The target was a bacterial protein annotated as the cytotoxic translational repressor of a toxin-antitoxin system. Its binding site consisted of an exposed strand and a neighboring helical face, where hydrophobic side chains lay among charged ones.

Target sequence: MNWTIKITNKAAKQVDKLPKSAKATLLLLLRDIERNGPSTSGSWKNYGKLKGMIGDKRHCHLMKGKPTYVCCWEVIDKQVKLIEVYYVGTHEKAPY

The starting design, a 78-residue minibinder: QYVTFRESSWFQLLLRVVESFESSNIKNEKELEEFIDKAAKSAKKYAKELGISEKDAYELIKKVVKKLFERRIEEENQ

Predicted structure:
Amino acid sequence: MNWTIKITNKAAKQVDKLPKSAKATLLLLLRDIERNGPSTSGSWKNYGKLKGMIGDKRHCHLMKGKPTYVCCWEVIDKQVKLIEVYYVGTHEKAPY
Amino acid sequence: QYVTFRESSWFQLLLRVVESFESSNIKNEKELEEFIDKAAKSAKKYAKELGISEKDAYELIKKVVKKLFERRIEEENQ
């Protein structure tokens, strides 16, 4: 059974503004999370858990270069396999 | 206030392209170019549904498929 990924309305609008290369990477990242779960360190560089935050929050870089784009998600519930993407944007403005 | 990944309109369209590629046995650049050309024929429909230009829809499809191809080649070399 696949993981369910919710995308907040704010994050969805951020996705619309991504460069094409970052959008392509984001699609493949979310597809991998959907199939394999929120832990993607084997397949994805610059994946990590965000320490010091409330909740199980994680991030991954979406493309090389300047600016660096990131996706942030939270693991809401491992039993029902639910994840929420709450930020898609530049590393500089990321909420961490 | 959210949408799910699978029900997002532009992810949903691109997911169909991804699933078609994953079902294929494409292993060389000639077959890859042919696949991209076939997927891009739907670009006009995708552009209308996404509210983006046809060129942007084509380029997004191309980037996604090329990344999938690169992953397949890397996996076969391990």

Everything said here about binding comes from computed structures, and none of it was measured.

At the start, the binder's N-terminal loop ran along the target's strand, with V3 and F5 forming backbone hydrogen bonds to target I7 and I5. The binder's first helix covered target L27 and offered acidic residues to R31 and R35, while its third helix stretched from target K20 to D32.

Round one made the substitutions V18A+E19D, and the modelled interface improved. Both sat in the first helix. V18 had only grazed target L27 and R31, whereas A18 rested against R31. D19 kept the salt bridge to R31 and added one to R35. The shorter side chains may have let the helix settle against these arginines, though their effects were not separated. This became the running best.

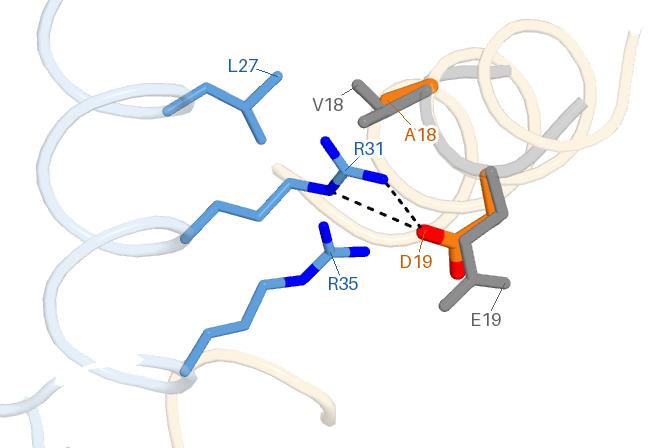
V18A+E19D near target L27, R31 and R35, with old side chains in gray, new ones in orange and target residues in blue. Throughout, dashed lines are the polar contacts of just the one model drawn; the description keeps to bonds found in a majority of the models.

With F5V+R6I+D19Y in round two, predicted affinity was far lower. The variant could not be placed reliably on the target. In the running best, F5 had nestled among target I5, I7, L27, L30, R31 and E34, while R6 had paired with E34 and D19 with the arginines. Losing an aromatic anchor along with those charges was a plausible cause.

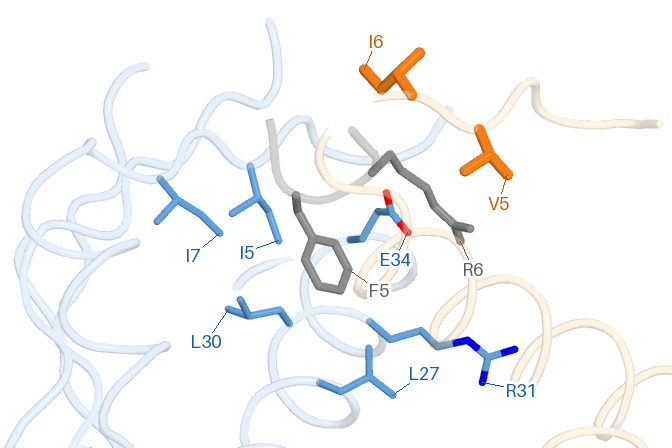
F5V and R6I, laid onto the earlier design's pose, near target I5, L30 and E34.

Round three, D19E+D56R, was predicted to weaken binding greatly. The restored E19 found no stable partner. In the third helix, D56 had formed a salt bridge with target K20, but R56 put a positive charge near target K23. Since the starting design had accommodated E19, the charge reversal was the likelier culprit.

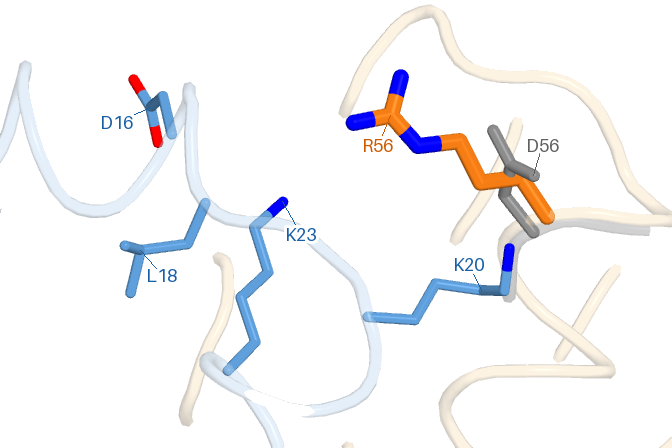
D56R beside target K20 and K23.

The modelled interface deteriorated sharply in round four, with F5Q+F11H+L14S. No dependable binding arrangement emerged. Besides the F5 anchor, the binder gave up F11, which had touched target V15, L26 and L27, and L14, which had leaned on L27. Polar replacements probably covered this oily surface poorly.

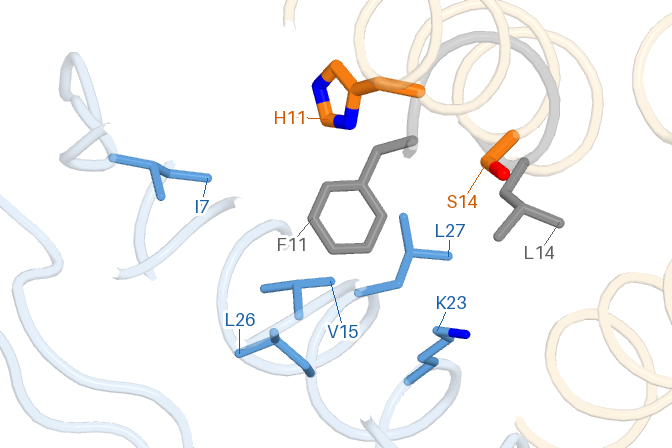
F11H and L14S, superimposed on the earlier design's pose, near target V15, L26 and L27.

In round five, Y2L+E22F+R71A, predicted affinity decreased steeply. The binder's placement was again uncertain. Y2 had lain against target K6, E22 had bridged to R31 and R35, and R71 had paired with D32. Removing those complementary charges may have mattered, but no substitution could be blamed individually.

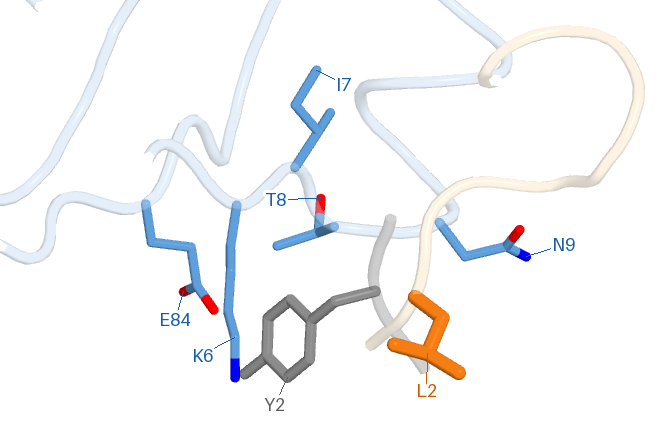
Y2L near target K6, I7 and T8.

Round six tried K63I alone, which was predicted to strengthen binding. This third-helix position kept its contacts with target K20 and S21 and now reached A24 too. Isoleucine presumably suited the small hydrophobic patch at A24, while also removing a positive charge beside K20. It was carried forward.

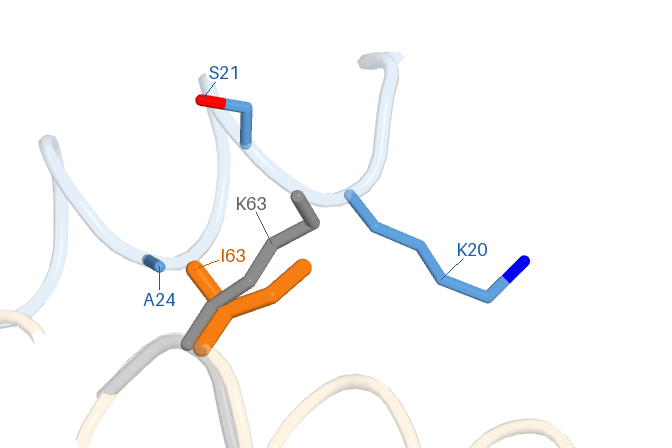
K63I next to target K20, S21 and A24.

Y2N+W10N+D56I came in round seven, and predicted affinity was much lower. Y2 had spanned target K6, I7 and T8; asparagine retained only K6, though it hydrogen-bonded to E84. N10 lost the tryptophan's hydrogen bond to target D16, and I56 gave up the salt bridge to K20. Binder F5 also slipped from R31 and E34, suggesting a disturbed loop.

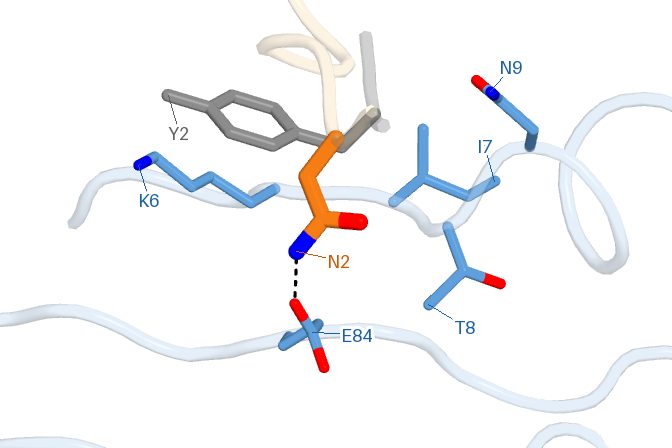
Y2N with target K6, I7, T8 and E84.

For round eight, S8I+W10V+K27V, predicted affinity increased. Serine at loop position 8 had made no lasting contact, but isoleucine reached target V15. V10 surrendered the hydrogen bond to D16, so that bond was evidently dispensable here, and binder position 27 stayed out of the interface. The new hydrophobic contact was the most natural explanation, although it was not tested alone. All three substitutions were kept.

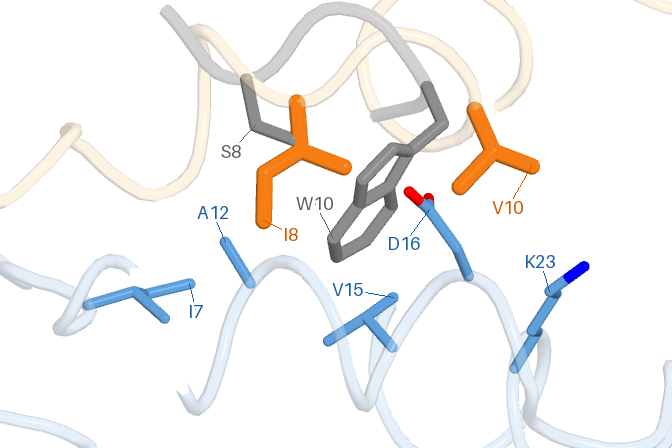
S8I and W10V near target A12, V15 and D16.

Round nine, S9P+L13M+K45G, left predicted affinity essentially unchanged. None of these helical positions engaged the target before or after. Binder Q1 lost its backbone hydrogen bond to target N9, and F5 drew away from L27 and R31, with no apparent net cost. The running best stood.

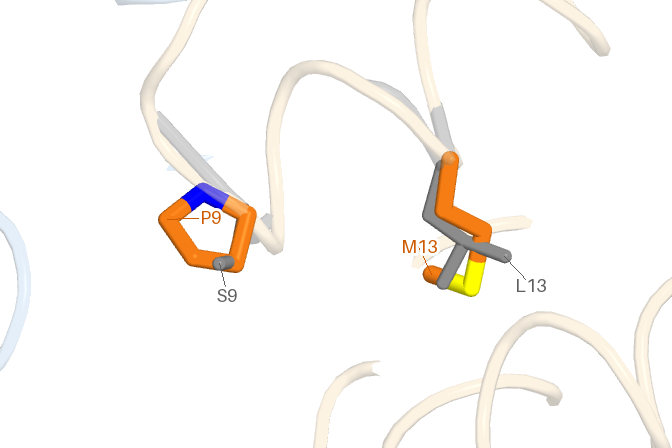
S9P and L13M, with no target residue close enough to draw.

The modelled interface deteriorated badly with V3A+F5V+L15V+L68F in round ten. A3 preserved the backbone bond to target I7, but V5 lost its own to I5 and touched only I5 and L30. V15 of the binder merely skimmed target L27 and R31, where leucine had sat snugly, while F68 added R31 to its contact with L28. The shrunken anchor at position 5 was a reasonable suspect.

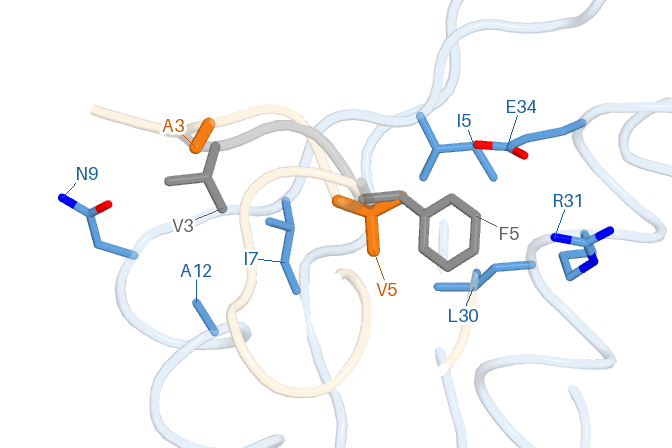
V3A and F5V near target I5, I7 and L30.

Round eleven tested K45G by itself, and predicted binding held about level. Neither lysine nor glycine at this second-helix position had a steady contact with the target, which fitted the lack of effect. It was not retained.

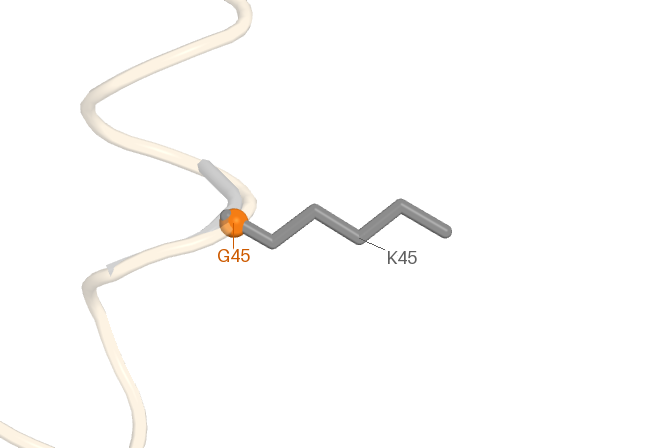
K45G, with no target residue near enough to appear.

R6F+E22S+K67E, in round twelve, was predicted to weaken binding substantially. F6 traded the salt bridge with target E34 for contact with L27, L30, R31 and E34, apparently crowding F5 away from the last two. S22 offered a hydrogen bond to R31 in place of salt bridges to R31 and R35. E67 still touched target L28 but lost the lysine's hydrogen bond to T25. The new aromatic contacts seemed not to repay these losses.

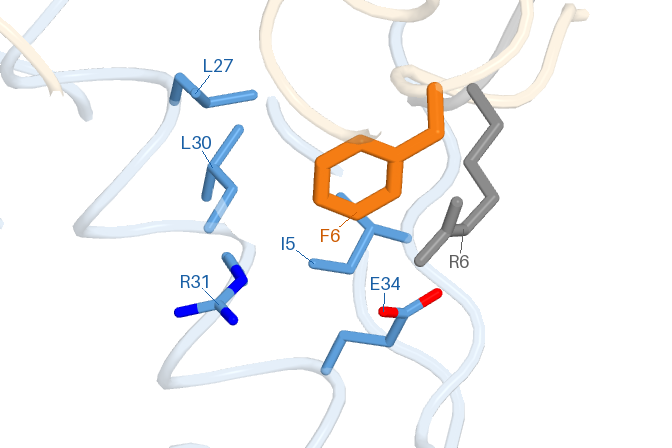
R6F near target L27, L30, R31 and E34.

Predicted affinity hardly moved in round thirteen, with N28T. This binder loop position stayed clear of the target. Elsewhere, F5 gained contact with target I7 and D19 lost its bridge to R35. The running best was unchanged.

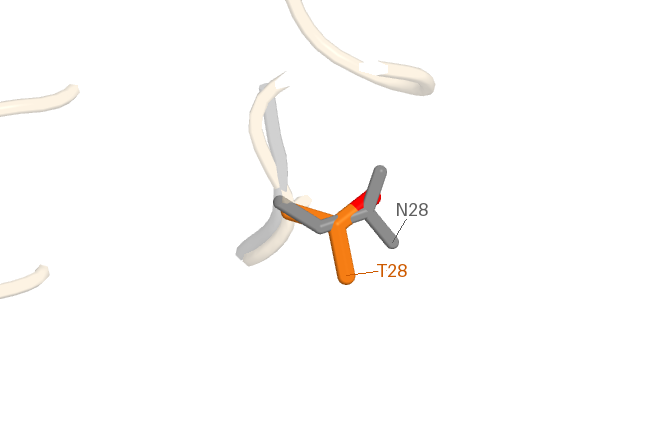
N28T, with no target residue within drawing range.

Round fourteen combined S9P+L15S+K62A+I73M, and predicted affinity was higher. Binder positions 9, 62 and 73 had no persistent contacts, and S15 only brushed target L27 and R31, which leucine had covered. As in round nine, which shared S9P, Q1 let go of target N9 and F5 withdrew from L27 and R31. The contacts did not explain the gain, but the variant became the running best.

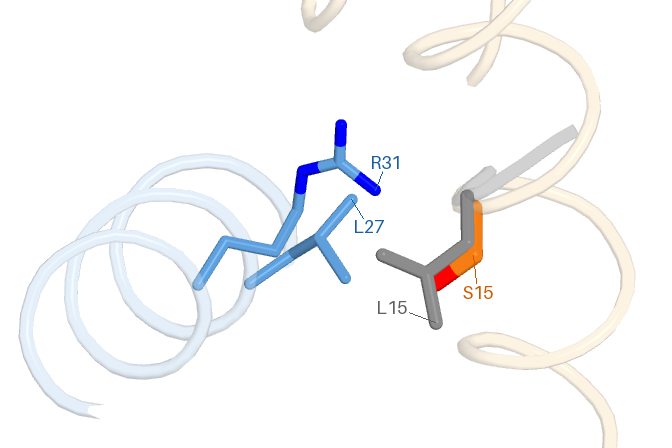
L15S beside target L27 and R31.

In round fifteen, T4S+L60P+I63P, predicted affinity decreased. Binder position 4 remained at the fringe of the target's strand. P60 lost target K23 and P63 lost S21 and A24, while binder D56 and E59 both lost their salt bridges to K20. Proline lacks the backbone hydrogen a helix needs, so the pair probably distorted the third helix.

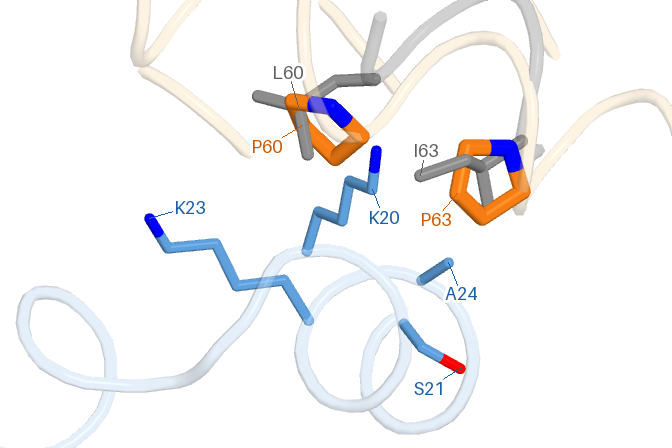
L60P and I63P near target K20, S21, K23 and A24.

With V3A+A18N+D19S+I63L in round sixteen, the modelled interface deteriorated markedly. A3 again kept its backbone bond, but N18 and S19 made only glancing contact with target R31, and the salt bridge from position 19 disappeared. L63 touched K20 without reaching S21 or A24, hinting that shape mattered there as well as hydrophobicity. Binder I8 also lost target V15.

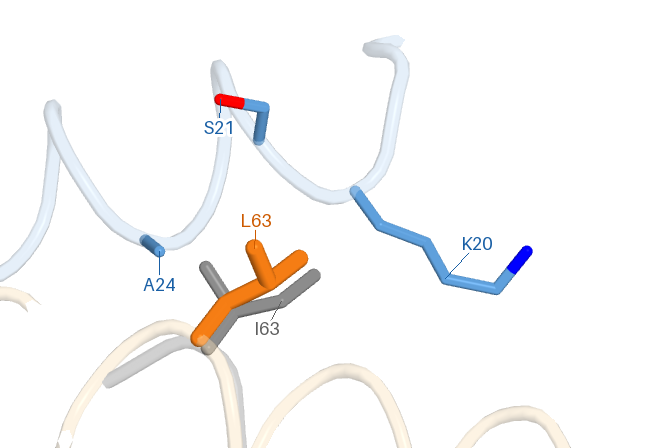
I63L near target K20, S21 and A24.

The best design overall came from round fourteen and carried S8I+S9P+W10V+L15S+V18A+E19D+K27V+K62A+K63I+I73M. Its interface was modelled with confidence, and its predicted binding was far stronger than that of the starting design.

Final sequence: QYVTFREIPVFQLLSRVADSFESSNIVNEKELEEFIDKAAKSAKKYAKELGISEKDAYELIAIVVKKLFERRMEEENQ

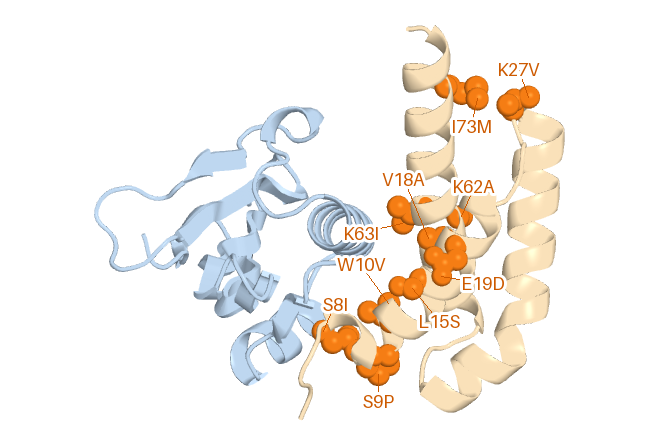
The whole final complex, with the target in pale blue, the binder in pale orange and side chains that differ from the start as orange spheres.

Taken together, the predictions favored a binder loop that paired with the target's strand through the backbone of V3 and F5, with the aromatic ring of F5 against target I5, L30 and E34. They favored hydrophobic cover from I8, F11 and L14 over target A12, V15, L26 and L27, and a small residue at binder position 18 beside R31. On the third helix, isoleucine at 63 had the most direct support, with L60, V64 and L68 continuing the nonpolar face along target K23, A24, L27 and L28.

Around that core, the predictions favored complementary charges: binder D19 and E22 for target R31 and R35, D56 and E59 for K20, R6 for E34, and R71 for D32. Most of this evidence came from combined substitutions, so individual contributions remained uncertain. The changes to avoid, by these predictions, were shrinking F5, making the hydrophobic core polar, stripping the charge pairs, placing a positive charge near target K20 and K23, and putting prolines in the third helix.